Designing a minibinder for the pea translationally-controlled tumor protein homolog

Target, from Pisum sativum: MLVYQDLLTGDELLSDSYPYKEIENGMLWEVEGKWVVKGAVDVNIGANPSAEGGEDEGVDDTAVKVVDIVDVFRLQEQPPFDKKQFLGFVKKYIKLLTPKLEAEKQEHFKKNIEGATKYLLGKLKDLQFFVGESMHDDGSLVFAYYKDGAADPTFLYFSFALKEIKC

Starting binder: QEEEEEEERERRRERLLRNPEFQEKFERFVDLFEENEEAVVEFFENEPDGLDLFFFYLILLIDRLMRQ

Predicted complex (target, then binder):
Amino acid sequence: MLVYQDLLTGDELLSDSYPYKEIENGMLWEVEGKWVVKGAVDVNIGANPSAEGGEDEGVDDTAVKVVDIVDVFRLQEQPPFDKKQFLGFVKKYIKLLTPKLEAEKQEHFKKNIEGATKYLLGKLKDLQFFVGESMHDDGSLVFAYYKDGAADPTFLYFSFALKEIKC
Amino acid sequence: QEEEEEEERERRRERLLRNPEFQEKFERFVDLFEENEEAVVEFFENEPDGLDLFFFYLILLIDRLMRQ
């Protein structure tokens, strides 16, 4: 099992249980999330009458719908970023991250960061923003949006911000 | 195609570097950015080349950090 940690904070952001697709020359990972039900459904013990289940509405008062990735990795949703805030983050994060990247990754990062940033800027008003569980200021942002007609969100990760850990 | 896009971006940056107006704007941008990060926002709002200057600065920043 592989876990992908934030390179700077160690927060777990993803795992190989969630397949990814590379976009923007490998600078971004695209991952499909899914709404799931989480809760103590079994707490509703035998409340469903054999003849009819229609009254058992309180069955799920502790159950909630959550996005799988958000719940599993305890991603913390943030207020939307405007263009100013987003570009400020990019500059700050590049400054922190670049010295930590291997030399081959640094060159790829330099060549392709503009394209990846512009891709995200183009979606900016449609993005939800998340940080890792620790909410550390130096951590990567994780993004989500809904493709046209989708019921489930698509997540975007900076590939260069992730460290692969074998568990 | 990716190689073509990167070459095009490099050529665009080189054209901008030869432009005296862009050079002057870039020097002001660098000064503002190093002394007051919040002033960068005002620069983007009031400057049509602001995004180009931002990415140009990012490339130079990355280069500097790679040499450390």
């Amino acid at each position: 099992m592989l876990v992908y940690q934030d390179l700077l904070t160690g927060d777990e952001l993803l795992s190989d249980s969630y397949p990814y697709k590379e976009i923007e020359n490998g600078m971004l990972w695209e991952v499909e999330g899914k709404w799931v039900v989480k809760g103590a459904v079994d707490v509703n013990i035998g409340a469903n009458p054999s003849a009819e289940g229609g009254e058992d509405e309180g069955v799920d008062d502790t159950a909630v719908k959550v996005v799988d990735i958000v719940d599993v990795f305890r991603l913390q949703e943030q207020p939307p970023f405007d263009k100013k805030q987003f570009l400020g983050f990019v500059k700050k994060y590049i400054k922190l991250l670049t010295p930590k990247l291997e030399a081959e990754k640094q060159e790829h990062f330099k060549k392709n960061i503009e394209g990846a940033t512009k891709y995200l800027l183009g979606k900016l008003k449609d993005l939800q923003f998340f940080v890792g569980e620790s909410m550390h200021d130096d951590g990567s942002l994780v993004f989500a949006y809904y493709k046209d007609g989708a019921a489930d969100p698509t997540f975007l990760y900076f590939s260069f911000a992730l460290k692969e850990i074998k568990c | 195609q990716e190689e073509e896009e990167e070459e095009e971006r490099e050529r665009r940056r080189e054209r901008l570097l030869r432009n005296p107006e862009f050079q002057e704007k870039f020097e002001r941008f660098v000064d503002l950015f190093e002394e007051n990060e919040e002033a960068v926002v005002e620069f983007f709002e009031n400057e049509p080349d602001g995004l180009d200057l931002f990415f140009f600065y990012l490339i130079l920043l990355i280069d500097r950090l790679m040499r450390q």

All structures and outcomes here are computed predictions, and none was measured in a laboratory.

1. Q: Binder R9, in helix 1, lies against target E114. How does R9Q compare with the starting design?

A: It scores about level and is not kept. Q9 only grazes target K111 and E114, while binder R12 forms a salt bridge with E114. That neighbor may make up for the lost charge.

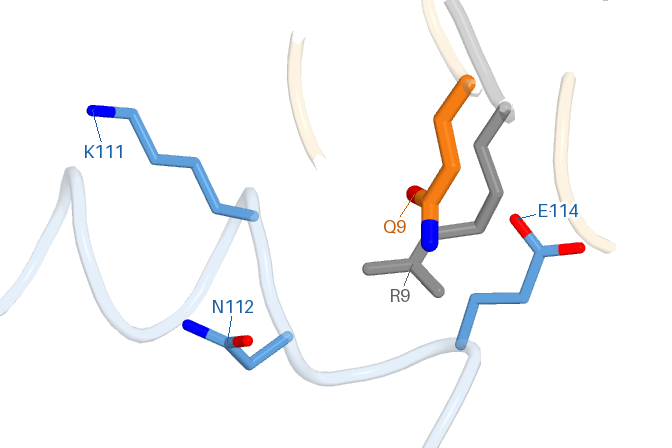
R9Q near target K111, N112 and E114, with the old side chain gray, the new one orange and target residues blue. Throughout, dashed lines are the polar contacts of just the one model drawn; the description keeps to bonds found in a majority of the models.

2. Q: Binder F55, in helix 4, rests on target E114, T117 and K118. What does adding a hydroxyl with F55Y do?

A: The mutant scores on a par with the start, which stays. Y55 touches the same three residues, so the hydroxyl seems to be tolerated without adding much.

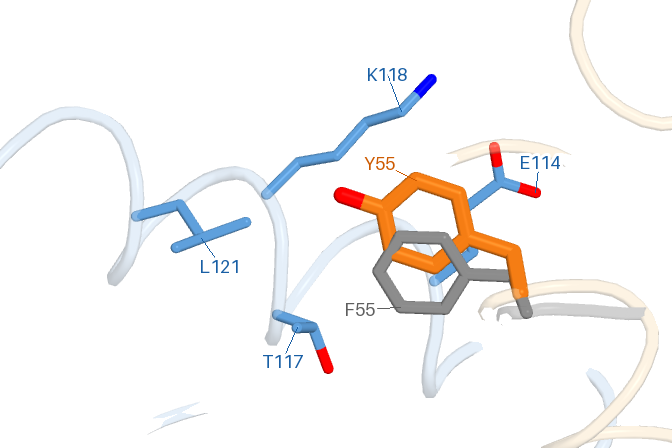
F55Y beside target E114, T117, K118 and L121.

3. Q: What if F55E puts an acid against those same three target residues?

A: It scores far below the start, and the complex can no longer be placed reliably. Glutamate probably gives up nonpolar contact while bringing a negative charge close to target E114.

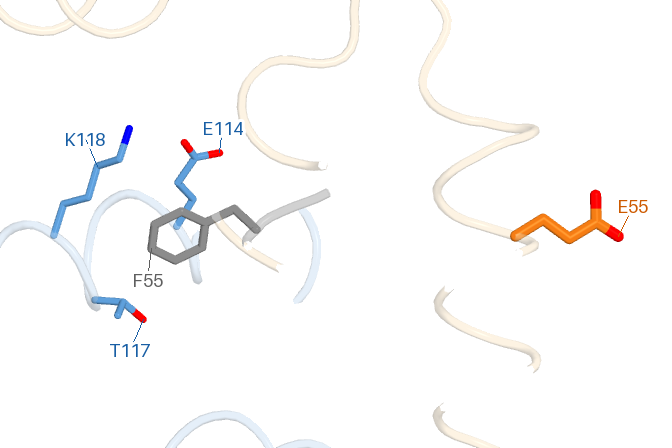
F55E laid onto the earlier pose, with target E114, T117 and K118.

4. Q: R9L makes the binder's arginine beside target E114 nonpolar. How does it fare?

A: The mutant scores much the same as the start and is set aside. L9 just brushes E114. With glutamine and leucine both accepted, this position appears to contribute little.

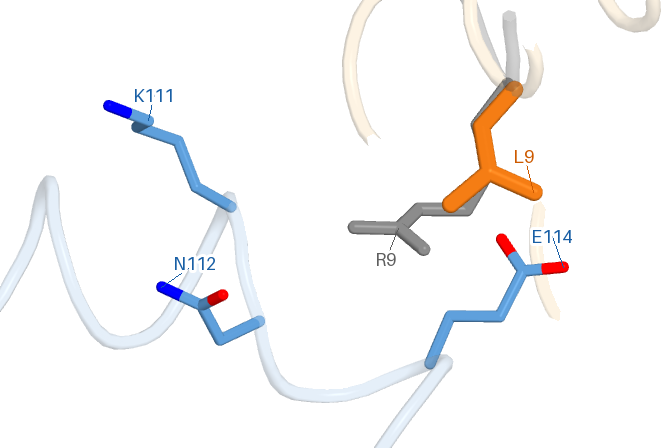
R9L near target K111, N112 and E114.

5. Q: F55L replaces the binder's ring on target E114, T117 and K118 with a smaller aliphatic side chain. What happens?

A: It scores above the start and becomes the best design so far. L55 keeps all three contacts. Elsewhere, binder L61 reaches target I94, binder I62 reaches target I113, and binder E38 meets target K84. Leucine may preserve the nonpolar contact while letting helix 4 settle more closely.

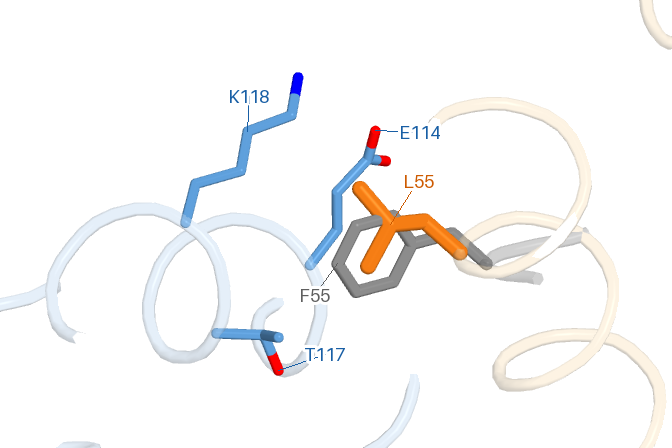
F55L against target E114, T117 and K118.

6. Q: With F55L carried forward, binder I62 in helix 4 sits among target I94, F109, K110 and I113. How does I62M do?

A: This mutant scores below the best design so far. M62 loses target I113, and binder L61 loses target I94. Branched isoleucine probably fits this largely hydrophobic patch better than flexible methionine does.

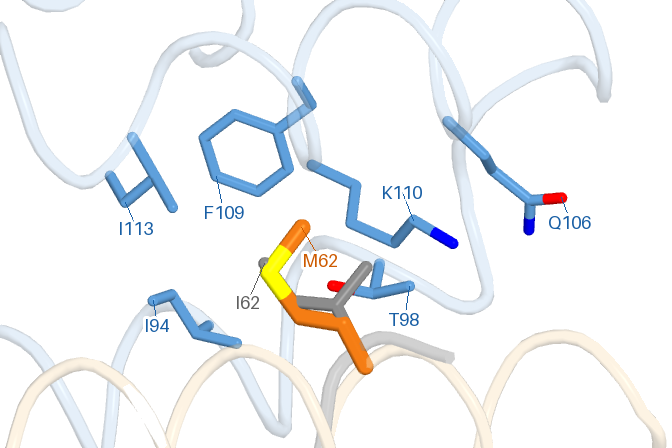
I62M among target I94, F109, K110 and I113.

7. Q: Binder E37, in helix 3, forms a salt bridge with target K91 and touches target K92. What follows from neutralizing it with E37Q?

A: It scores below the best design so far. Q37 makes only faint contact with target G88 and K91, the binder shifts, and binder L51 leaves target L121. Since the side chain's shape hardly changes, the missing charge is the likely cause.

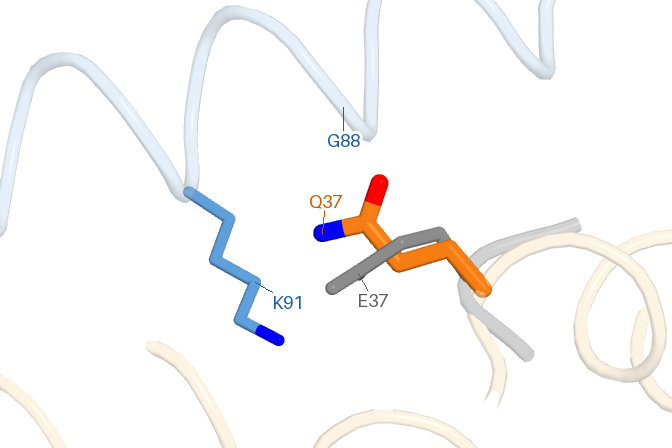
E37Q near target G88 and K91, with the old binder laid onto the new pose.

8. Q: And if E37R reverses the binder's charge beside target K91 and K92?

A: The mutant scores far below the best design so far, with no dependable binding arrangement predicted. Arginine presumably turns attraction to the lysines into repulsion.

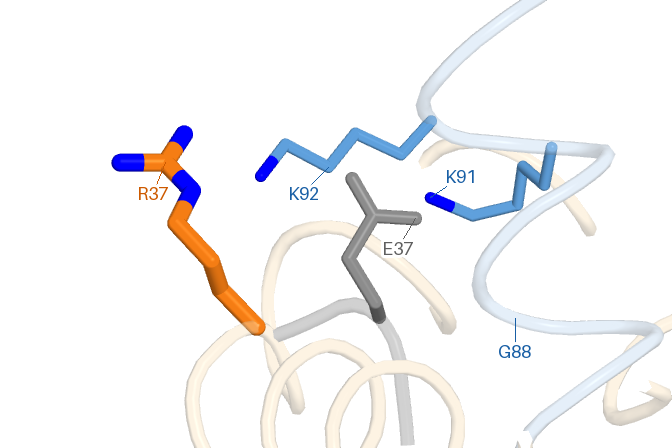
E37R laid onto the earlier pose, with target G88, K91 and K92.

9. Q: Binder V41, also in helix 3, nestles against target K84 and L87. What is the effect of V41R?

A: It scores far below the best design so far, and the binder's placement becomes uncertain. A long, positive side chain may both crowd this spot and repel K84.

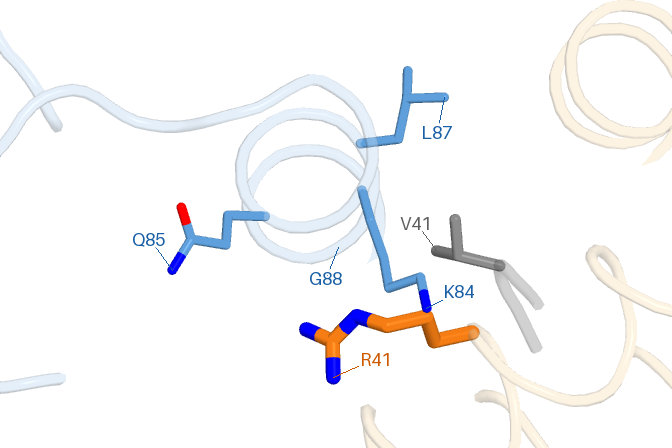
V41R laid onto the earlier pose, with target K84, Q85, L87 and G88.

10. Q: Binder M66, near the end of helix 4, touches target Q106, E107 and K110. How does the shorter M66T compare?

A: It scores about even with the best design so far and is not adopted. T66 retains only Q106, while binder E42 gains a salt bridge with target K84. Methionine's extra contacts may matter little, or the new bridge may offset their loss.

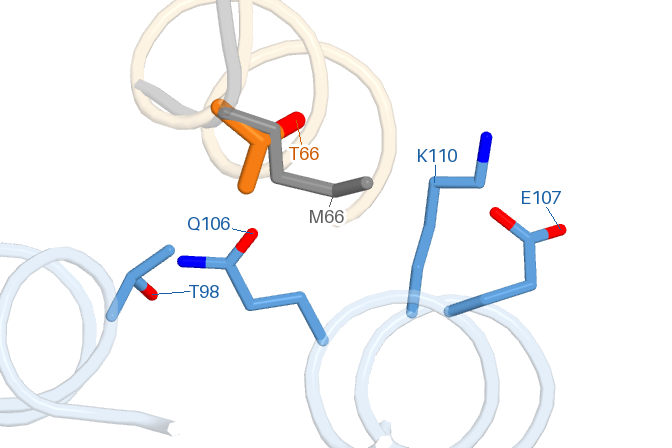
M66T near target Q106, E107 and K110.

11. Q: E37L puts a hydrophobic residue in place of the binder acid paired with target K91. What is the result?

A: The mutant scores below the best design so far. L37 lies against target K84 instead, and binder E34 takes over the bridge to K91, apparently without making up the loss. All three substitutions point to a preference for negative charge at position 37.

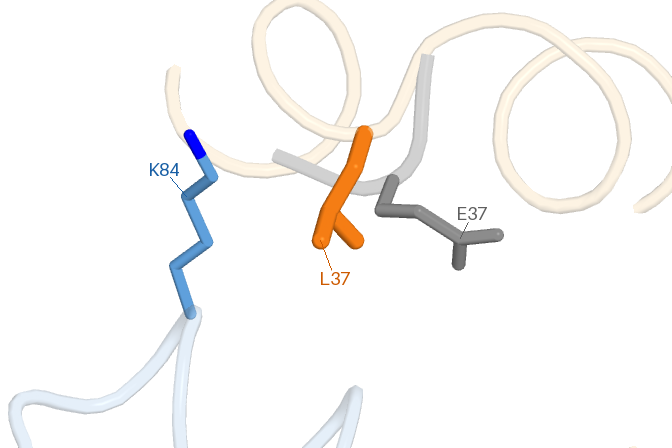
E37L by target K84, with the old binder laid onto the new pose.

12. Q: Binder L61, in helix 4, leans on target I94. What does L61K do?

A: It scores far below the best design so far. K61 finds no lasting partner on the target. The substitution removes a hydrophobic contact and adds positive charge near target K91, and either could explain the drop.

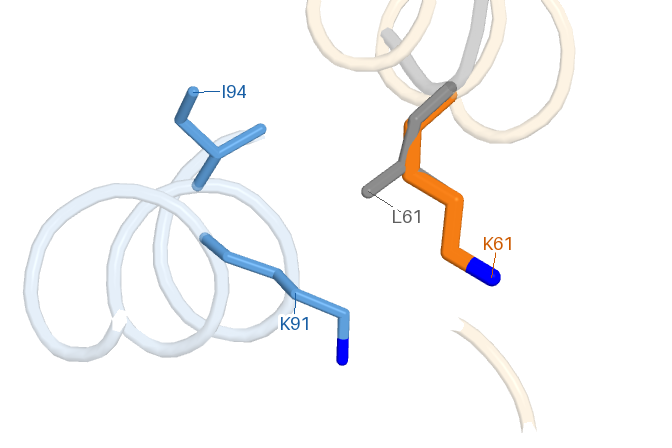
L61K near target K91 and I94.

13. Q: Binder I59, in helix 4, lies along target K110. How does introducing an acid with I59E turn out?

A: The mutant scores far below the best design so far and yields no trustworthy model of the complex. Although glutamate could pair with lysine, isoleucine probably serves by covering the lysine's hydrocarbon stem. Target E114 is also nearby and may repel an acid.

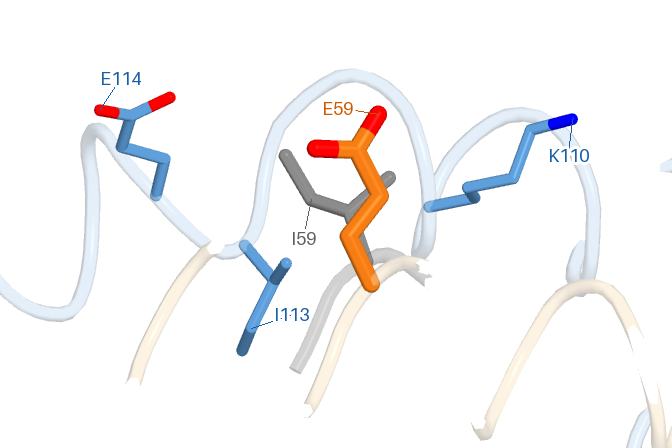
I59E laid onto the earlier pose, with target K110, I113 and E114.

14. Q: In the best design so far, binder F33 in helix 2 only skims target K91. How does F33I fare?

A: It scores below that design. I33 makes no consistent contact with the target. A short, branched side chain may lack the reach needed here, although so faint a lost contact is an incomplete explanation.

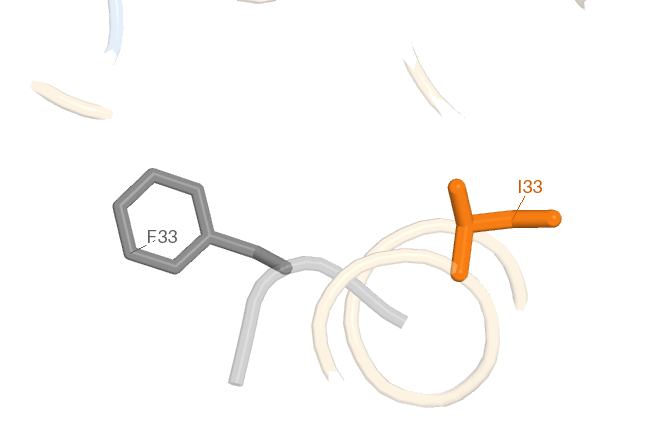
F33I, with the old binder laid onto the new pose and no target residue close enough to draw.

15. Q: Binder F54, in helix 4, rests against target L87. What comes of enlarging the ring with F54W?

A: The mutant scores below the best design so far. W54 keeps L87 and adds target K91, while binder E38 loses target K84. The extra bulk may disturb the neighboring fit, but the contacts do not settle the cause.

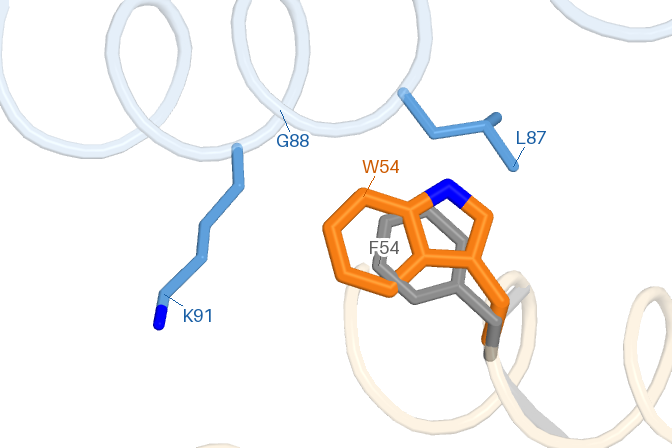
F54W beside target L87, G88 and K91.

16. Q: I59D tries a shorter acid where the binder's isoleucine meets target K110. What happens?

A: It scores far below the best design so far, again without a credible docking position. Both acids fare badly, which suggests that trading nonpolar surface for negative charge is the problem, whatever the length.

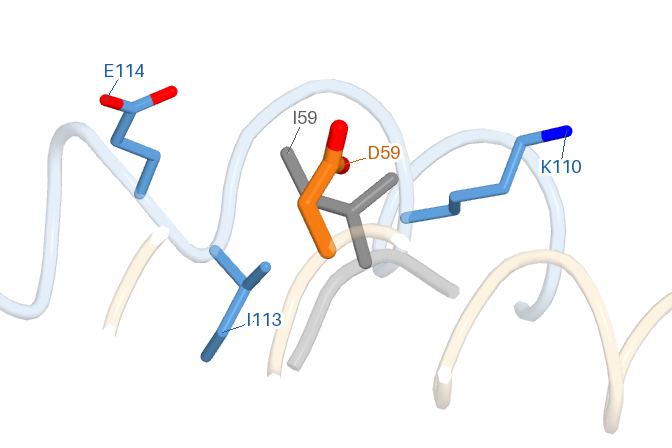
I59D laid onto the earlier pose, with target K110, I113 and E114.

17. Q: Binder R13, in helix 1, makes a salt bridge with target E114. How does reversing its charge with R13D compare?

A: This mutant scores below the best design so far. D13 has no persistent target contact, and binder R12 bridges to E114 instead. Since E114 still has a partner, the cost may come from adding an acid near it.

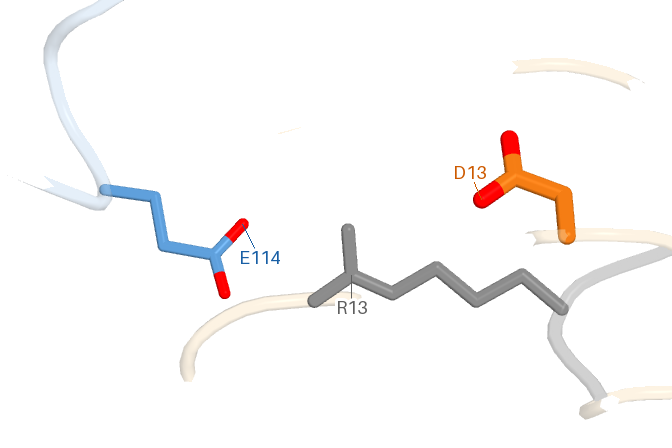
R13D near target E114.

18. Q: F33M gives the binder a flexible, unbranched side chain where the ring grazes target K91. What is the outcome?

A: It scores above the best design so far and replaces it. M33 sits against K91, and binder E2 gains a hydrogen bond to the backbone of target E24. The bridge from binder R13 to target E114 is lost, so it appears dispensable. Methionine may reach along the lysine in a way that phenylalanine and isoleucine do not.

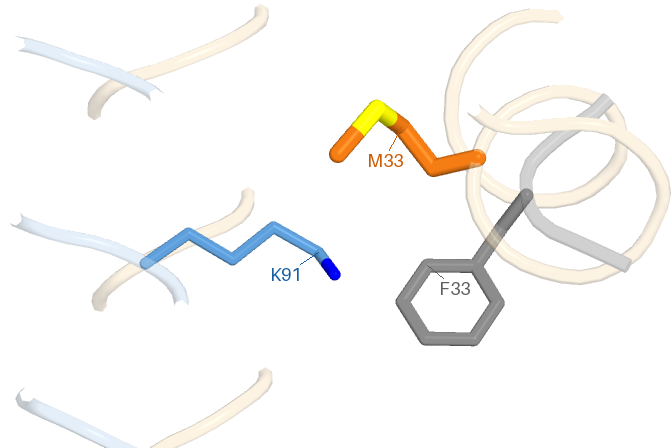
F33M beside target K91, with the old binder laid onto the new pose.

The overall best design carries F55L and F33M. It scores far above the start, and its interface is predicted with confidence.

Final binder: QEEEEEEERERRRERLLRNPEFQEKFERFVDLMEENEEAVVEFFENEPDGLDLFLFYLILLIDRLMRQ

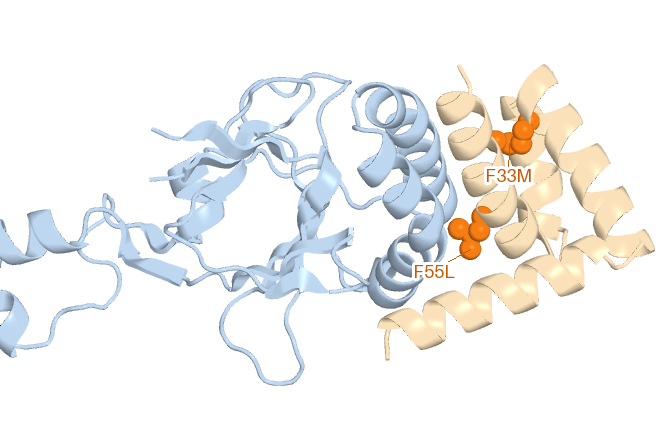
The final complex, with the target pale blue, the binder pale orange and the side chains that differ from the start as orange spheres.

What does this target want from a binder? The predictions favor a nonpolar face on binder helix 4, laid across target L87, I94, F109, I113 and the stems of nearby lysines. On that face they favor phenylalanine over tryptophan at 54, leucine over aromatics at 55, isoleucine at 59 and 62, and leucine at 61. Binder L51, Y57, L58 and L65 extend the surface, and binder D63 pairs with target K110, though none of these is tested by substitution.

Beside that helix, the predictions favor glutamate at binder position 37 to pair with target K91, methionine at 33 to lie against the same lysine, and the small, nonpolar valine at 41. Binder positions 9 and 66 appear more forgiving.

The substitutions predicted to cost most put charge in the wrong place: acids at binder positions 55 and 59, near target E114, and bases at 37, 41 and 61, near the target's lysines. An acid at 13, an uncharged residue at 37 and isoleucine at 33 are also disfavored, though less severely.